# A nanobody against a bacterial nuclease-like domain

Target sequence: MKMIYSIHHIPIRITDERLYHIISNHPELQNMDDEIEKTLTDPDLIQEGDFGELLAIRLYPKTPITENKYLVVVYKETKQDGFIITAYYTSMFSKRRKVIWKR

Starting nanobody (VHH) sequence: QVQLVESGGGLVQPGGSLRLSCAASGSTSSLNSMGWYRQAPGEQRESVASMSREGYTWYADSVKGRFTISRDNAKNTVALQMNSLKPEDTAVYYCHAGSYSDSGYPDYWGQGTQVTVSS

The predicted pose of the binder on its target:
Amino acid sequence: MKMIYSIHHIPIRITDERLYHIISNHPELQNMDDEIEKTLTDPDLIQEGDFGELLAIRLYPKTPITENKYLVVVYKETKQDGFIITAYYTSMFSKRRKVIWKR
Amino acid sequence: QVQLVESGGGLVQPGGSLRLSCAASGSTSSLNSMGWYRQAPGEQRESVASMSREGYTWYADSVKGRFTISRDNAKNTVALQMNSLKPEDTAVYYCHAGSYSDSGYPDYWGQGTQVTVSS
């Protein structure tokens, strides 16, 4: 298990079991642990999801898929701690969601 | 909003082969990964193989070299070629798909197809 502090200084749990499930469902994320962690600690922006989750988003010029993709890391955060839900690359993120933090 | 239908399960002898197929219908343009899970009686459901829309593959260690996943993005189908089957491969196999969505990241599941490997 690894803990990475969010921009709100909340420890976010990343368990080996959770990472395994993310990679098994998103095989392009194999060997992208550093990018997942970097996106949590140093996002370009954070959006609020529909059910109280947070979406940390960072643009990467090089990815396993193509150039210039966003990595989205979806996580939940309480006042004391949090945990990663999932992650994925995308060419576009929703412009409808509330931005709660921006670089 | 996505429906998954599996086919191809059955009874086979050890060392035999089966091919599972899964077709997705509905709002399929946002699908990212498609793949297979399995669950044996009394055990937890486990991931078997998956493929991203771009062709990246993942296999559980227990099936590497024996199973091959393939995908037709135009038809929104995924198949699992299972060779050199063993009794421990006996399980219900579920098709699984993940989606890019503005509503988060929904997962979709099929109803399951039984695979039995028995002499």
């Amino acid at each position: 298990m690894k803990m990475i502090y969010s921009i709100h200084h909340i420890p976010i749990r990343i368990t080996d079991e959770r990472l395994y499930h993310i990679i098994s469902n998103h095989p392009e994320l194999q060997n992208m642990d550093d990018e997942i962690e970097k996106t949590l600690t140093d996002p370009d922006l954070i959006q609020e999801g529909d059910f109280g989750e947070l979406l940390a988003i960072r643009l990467y010029p090089k990815t396993p898929i193509t150039e210039n993709k966003y990595l989205v890391v979806v996580y939940k955060e309480t006042k004391q701690d949090g945990f990663i839900i999932t992650a994925y690359y995308t060419s576009m993120f929703s412009k409808r969601r509330k931005v709660i933090w921006k670089r | 909003q996505v429906q998954l239908v599996e086919s191809g399960g059955g009874l086979v002898q050890p060392g035999g082969s089966l091919r599972l197929s899964c077709a997705a219908s509905g709002s399929t343009s946002s699908l990212n990964s498609m793949g297979w899970y399995r669950q044996a009686p009394g055990e937890q459901r486990e991931s078997v193989a998956s493929m991203s829309r771009e062709g990246y593959t993942w296999y559980a260690d227990s099936v590497k070299g024996r199973f091959t996943i393939s995908r037709d993005n135009a038809k929104n189908t995924v198949a699992l070629q299972m060779n050199s089957l063993k009794p421990e491969d006996t399980a219900v196999y579920y098709c699984h798909a993940g989606s890019y969505s503005d509503s988060g990241y929904p997962d979709y599941w099929g109803q399951g197809t039984q695979v039995t490997v028995s002499s």

The target is a bacterial protein containing a Phage-Barnase-EndoU-ColicinE5/D-RelE like nuclease 3 domain. The site takes in a largely helical stretch of the target from Y20 to Q30, a strand surface carrying L55, V74, T86 and Y88, and loop residues including G49, D50, E53, P64, I65 and R97.

All structures and binding outcomes here are computed predictions, and none has been measured. Both chains are numbered sequentially, with no antibody scheme. Substitutions are always in the binder, and each variant is built on the best design so far and compared with it. The starting nanobody cannot be placed reliably on the target, so its residues have no known partners.

## CDR2 and CDR3

We begin with E54T in CDR2 and Y105K in CDR3, removing a negative charge and trading an aromatic ring for a positive one. The pair is expected to reduce affinity. The binding mode stays uncertain, and the two effects cannot be separated.

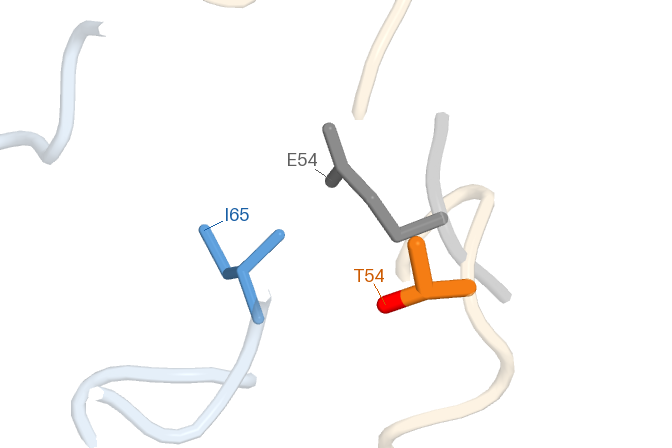
E54T near target I65, with the old side chain gray, the new one orange and the target blue. Dashes in these pictures mark polar contacts in a single prediction; the text counts only contacts that most of the models share.

H96L replaces a polar ring at the base of CDR3 with a branched hydrocarbon. The predicted effect is negative, and there are no trustworthy contacts to explain it.

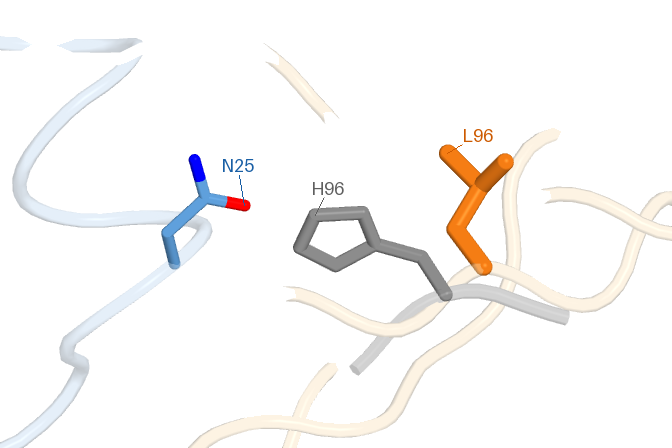
H96L beside target N25.

Another variant puts tyrosine there, H96Y, along with M51T in CDR2. Together they are predicted to be tolerated, though the placement is still unresolved. Position 96 may prefer a ring to leucine, but M51T clouds the comparison. Neither substitution is kept.

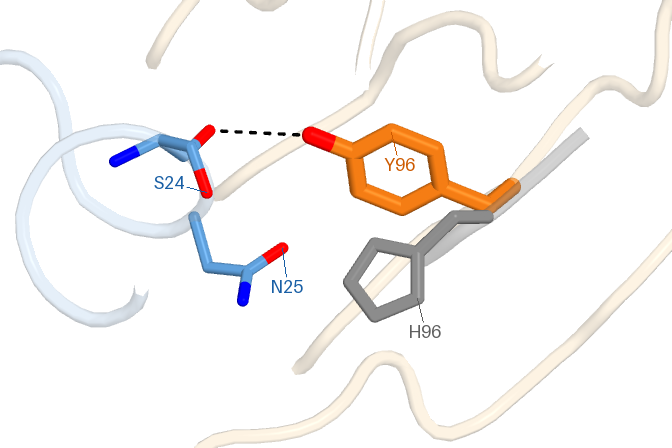
H96Y with target S24 and N25.

Y56T in CDR2 and D102T in CDR3 exchange an aromatic and an acidic side chain for small, neutral threonines. This variant is predicted to bind more weakly. Its orientation is undefined, and either change could be responsible.

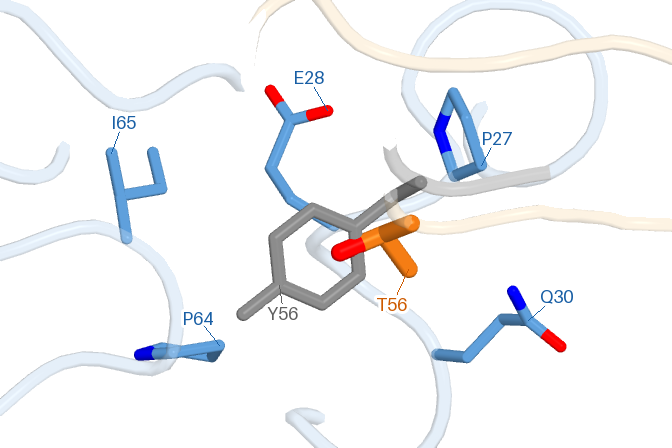
Y56T among target P27, E28, Q30, P64 and I65.

S103N swaps a CDR3 hydroxyl for a slightly longer amide. Predicted affinity is essentially unchanged. The model does now place the binder, with N103 just grazing target Y88 and R97, a contact presumably too light to matter. The starting sequence remains the best design so far.

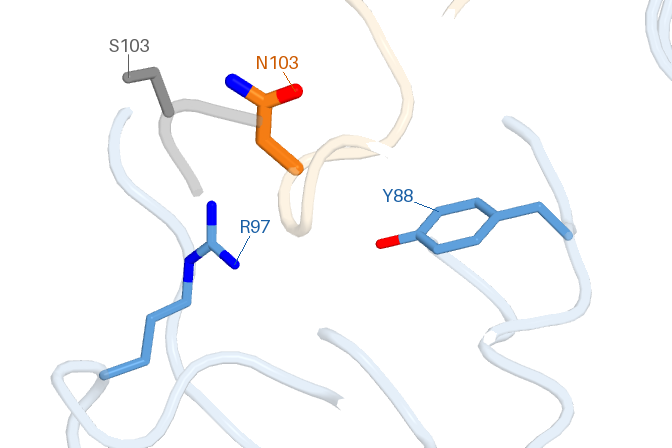
S103N near target Y88 and R97, with the old binder superposed on the new pose.

## CDR1 and its neighbouring loops

S50M and S52D turn two small CDR2 serines into a long hydrophobic residue and an acid. The combination is predicted to be damaging. No dependable complex emerges to show whether bulk or charge is the trouble.

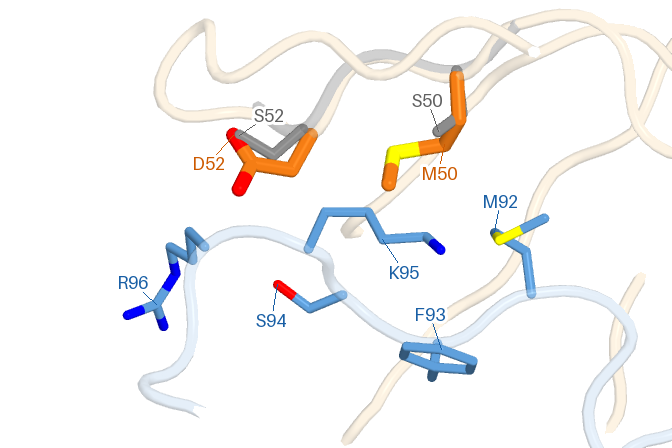
S50M and S52D near target M92 to R96, with the old binder superposed on the new pose.

In CDR1, N32Y replaces a compact amide with a large phenol. It is expected to reduce affinity, and the docking remains too uncertain to say why.

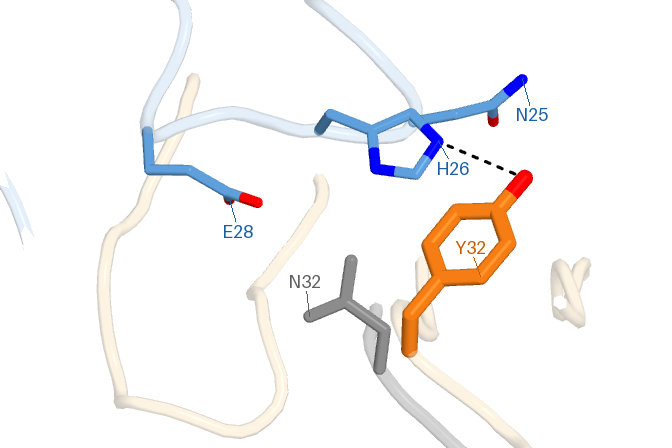
N32Y beside target N25, H26 and E28.

E54M removes the CDR2 charge while keeping a side chain of similar length. The predicted effect is negative, again without a settled binding mode. Since this substitution comes alone, it suggests that the glutamate supplies something besides reach.

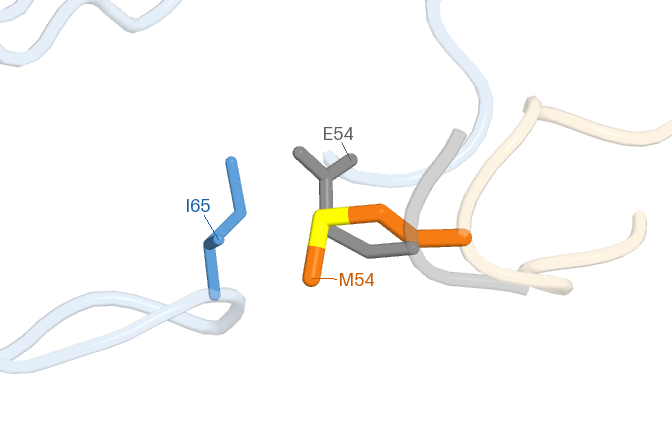
E54M near target I65.

S33F puts a phenyl ring in place of a CDR1 hydroxyl. The binder is predicted to bind more weakly, and it still has no well-defined position from which to read a cause.

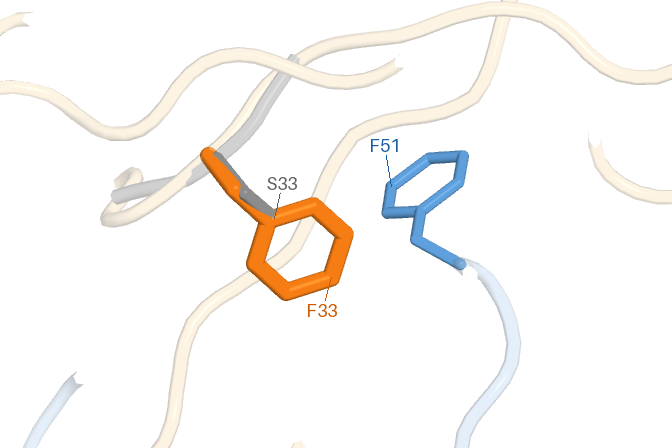
S33F near target F51, with the old binder superposed on the new pose.

E54N offers CDR2 a shorter, neutral amide, while S99L adds hydrophobic bulk to CDR3. The two are predicted to be damaging, with the complex unresolved. That fits the other replacements of E54, although S99L may contribute.

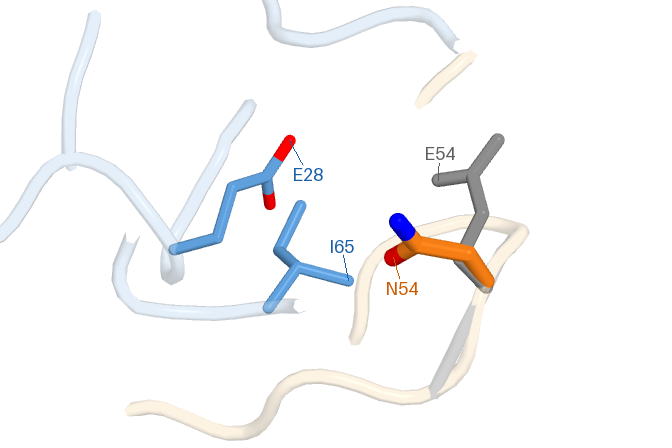
E54N near target E28 and I65, with the old binder superposed on the new pose.

## The helical stretch, I65 and Y88

W58I trims a bulky CDR2 indole to a branched aliphatic group, and S101N lengthens a polar residue in CDR3. Neither original residue has an assignable partner. This variant is expected to enhance affinity, and it takes up a well-defined position on the target.

Binder I58 nestles against target Y20, I23 and P27, while binder N101 lies against target Y88 and hydrogen-bonds to it. Isoleucine plausibly fits that hydrophobic patch better than tryptophan, and asparagine may reach a partner that serine cannot. Neither is tested alone, so the credit belongs to the pair. Both are carried forward in the best design so far.

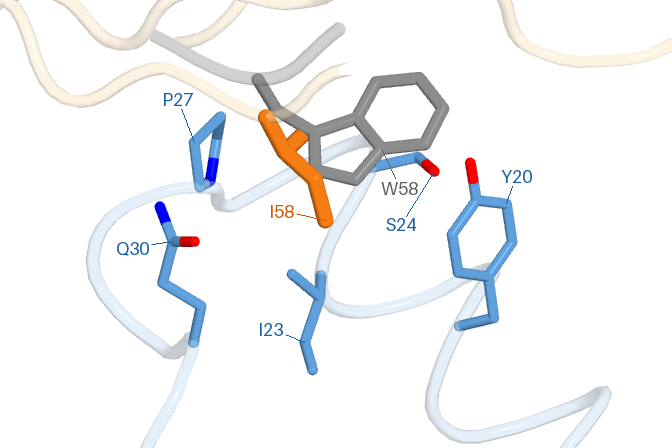
W58I with target Y20, I23, S24, P27 and Q30.

In this complex binder E54 rests against target I65, close to the like charge of target E28. E54I removes that charge and offers a hydrophobic side chain. It is expected to reduce affinity sharply, and the defined binding mode is lost.

The contacts do not account for this, since relieving repulsion next to an isoleucine would ordinarily look attractive. Yet every variant that replaces E54 is predicted to bind more weakly. The glutamate may support the shape of CDR2 or help specify how it docks.

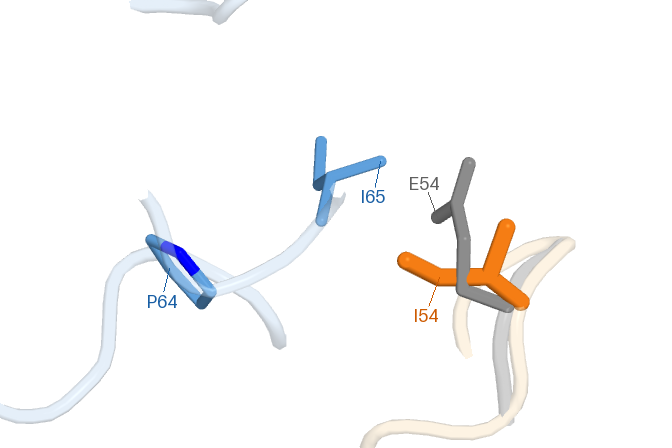
E54I near target P64 and I65, with the variant superposed on the earlier pose.

Binder Y100, in CDR3, lies against target T90 and hydrogen-bonds both to it and to the backbone of target Y89. Y100K replaces the ring with a flexible, positively charged chain. The substitution is predicted to be advantageous and joins the best design so far.

K100 itself only brushes target H26 and Y88, but binder S47, in the framework, now meets target Y20. The lysine's own contacts hardly explain the gain. Perhaps releasing the tyrosine lets the whole nanobody settle more closely against the helix.

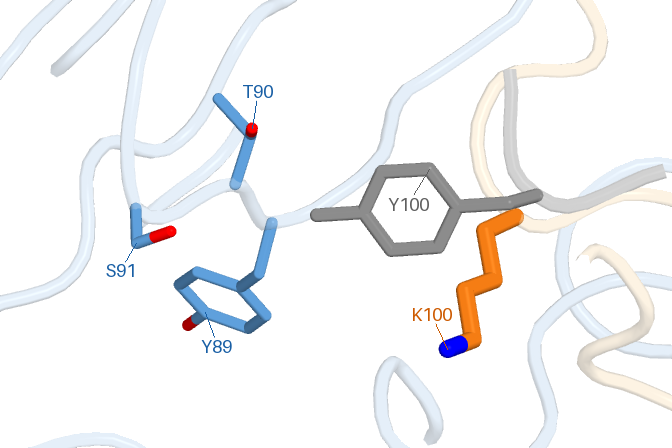
Y100K with target Y89, T90 and S91.

## Around target N25 and P27

Binder Y56 sits against target P27, E28 and P64 and hydrogen-bonds to the P64 backbone. Y56R introduces a positive charge near that glutamate. The predicted effect is strongly negative. The nanobody docks differently, and R56 makes no persistent contact with the target.

Tyrosine probably suits this spot because its flat ring packs well against prolines while its hydroxyl can satisfy a backbone group. A possible salt bridge seems a poor exchange. The earlier variant containing Y56T agrees, though it also changed D102.

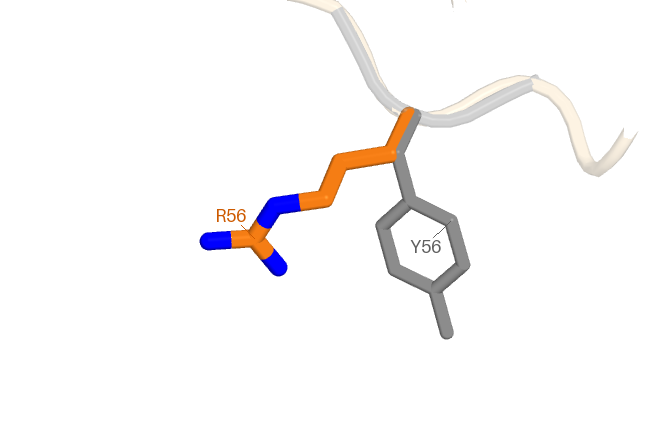
Y56R with the old binder superposed on the new pose and no target residue near enough to draw.

Next door, binder T57 hydrogen-bonds to target Q30 through its own backbone. T57Y greatly enlarges the side chain. It is predicted to be tolerated, with no real gain, and is not kept. The backbone bond survives, although binder I58 loses touch with target P27. A main-chain interaction depends little on the side chain, which likely explains the indifference.

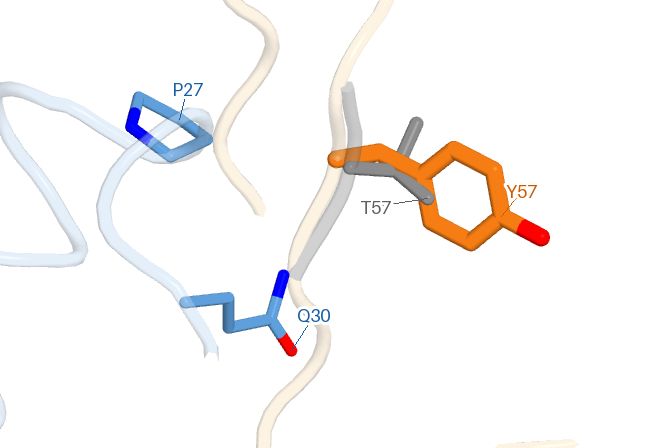
T57Y beside target P27 and Q30.

S33F now returns on the best design so far, where binder S33 tucks against target N25 and hydrogen-bonds to its backbone. The variant is predicted to bind far more weakly and can no longer be placed reliably. Phenylalanine cannot make the hydroxyl's bond and probably has no room so close to the target's main chain. It was also unfavorable in the starting design.

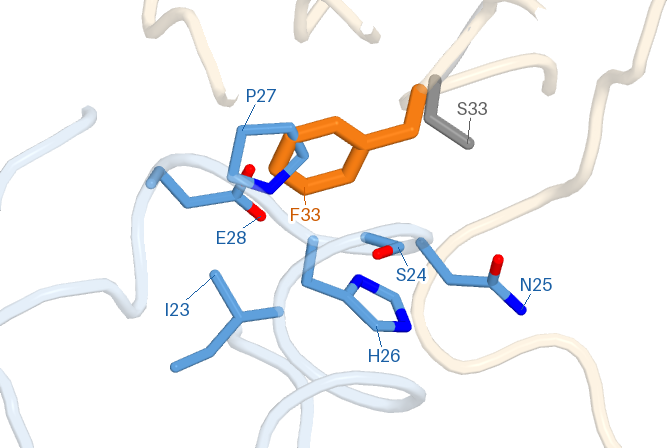
S33F against target I23 to E28, with the variant superposed on the earlier pose.

Binder S52 lies against target P27, and S52R puts a long, charged side chain there. This is predicted to be severely damaging, leaving the orientation undefined. The likeliest reading is that close approach to the proline needs a small, uncharged residue. That would also fit the variant containing S52D, although S50M accompanied it.

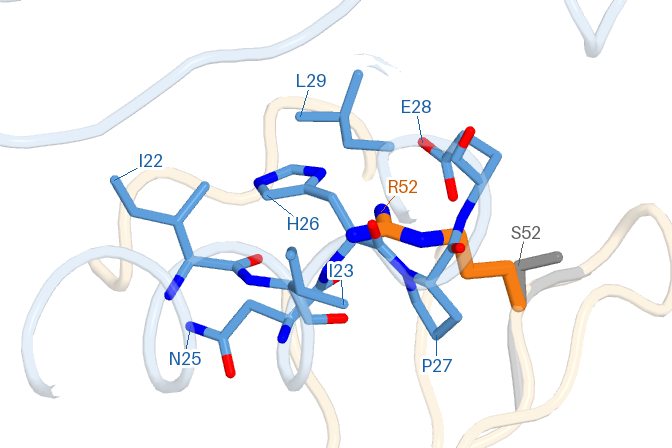
S52R near target N25, H26, P27 and E28, with the variant superposed on the earlier pose.

## The strand surface and adjoining loops

In the best design so far, binder S103 touches only target V74. S103Y keeps a hydroxyl but carries it on an aromatic ring. The variant is predicted to bind more tightly and is carried forward.

Y103 fits among target G49, E53, L55, V74, Y88 and R97, and hydrogen-bonds to target E53 and the backbone of target D50. Binder D102 gives up a hydrogen bond to target N25, apparently an affordable cost. The ring seems to fill a hydrophobic recess while the hydroxyl reaches its polar rim. Asparagine, tried in the starting background, offers no comparable nonpolar surface, which may be why it made little difference.

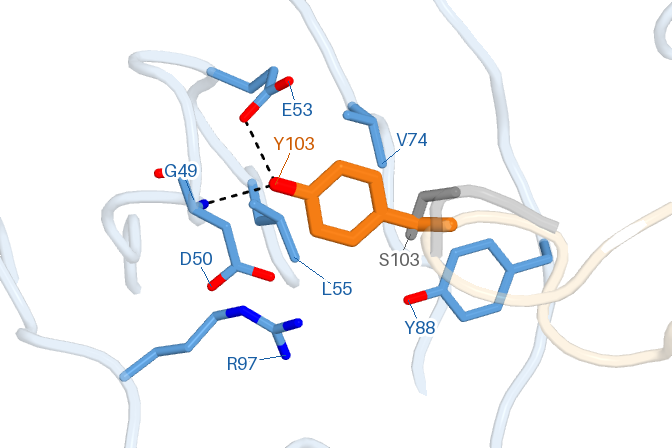
S103Y among target G49, D50, E53, L55, V74, Y88 and R97.

## The assembled interface

The best design overall carries W58I, Y100K, S101N and S103Y. It is predicted to bind far more tightly than the starting nanobody, and its interface is modelled with confidence.

Final sequence: QVQLVESGGGLVQPGGSLRLSCAASGSTSSLNSMGWYRQAPGEQRESVASMSREGYTIYADSVKGRFTISRDNAKNTVALQMNSLKPEDTAVYYCHAGSKNDYGYPDYWGQGTQVTVSS

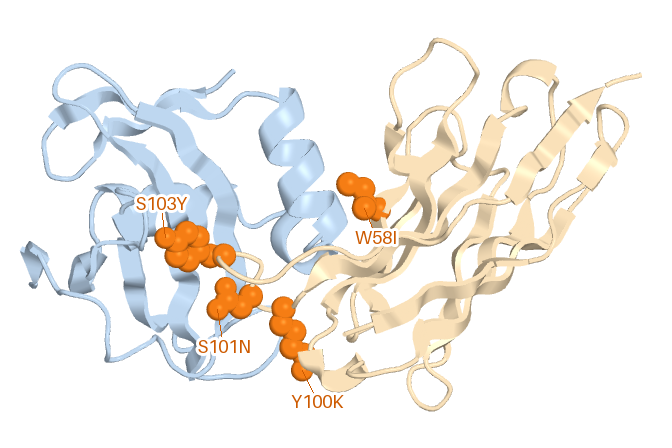
The final complex, with the target pale blue, the binder pale orange and the side chains that differ from the start as orange spheres.

Along the helical stretch, the predictions favor small polar side chains. Binder N32 and S33 hydrogen-bond to the backbone of target N25, with N32 also reaching target H26 and E28. Binder S47 and S50 bond to target S24, and binder D107 to target N25, though those roles are not tested individually. Around this polar centre, the favored arrangement has a compact hydrophobe at binder position 58 against target Y20, I23 and P27, a serine at 52, and a tyrosine at 56 between target P27 and P64.

On the strand surface, the predictions favor tyrosine at binder position 103, supplying both packing and hydrogen bonds. Beside it, binder N101 engages target Y88, with support that comes only jointly with I58, and binder D102 bonds to target H26 and T86. Position 100 does better with lysine than tyrosine despite little direct contact, and position 57 accepts either threonine or tyrosine.

The changes to avoid, by these predictions, are bulky rings at binder positions 32 and 33, arginine at 52 or 56, leucine at 96, and replacing E54, however awkward its charge looks beside target E28.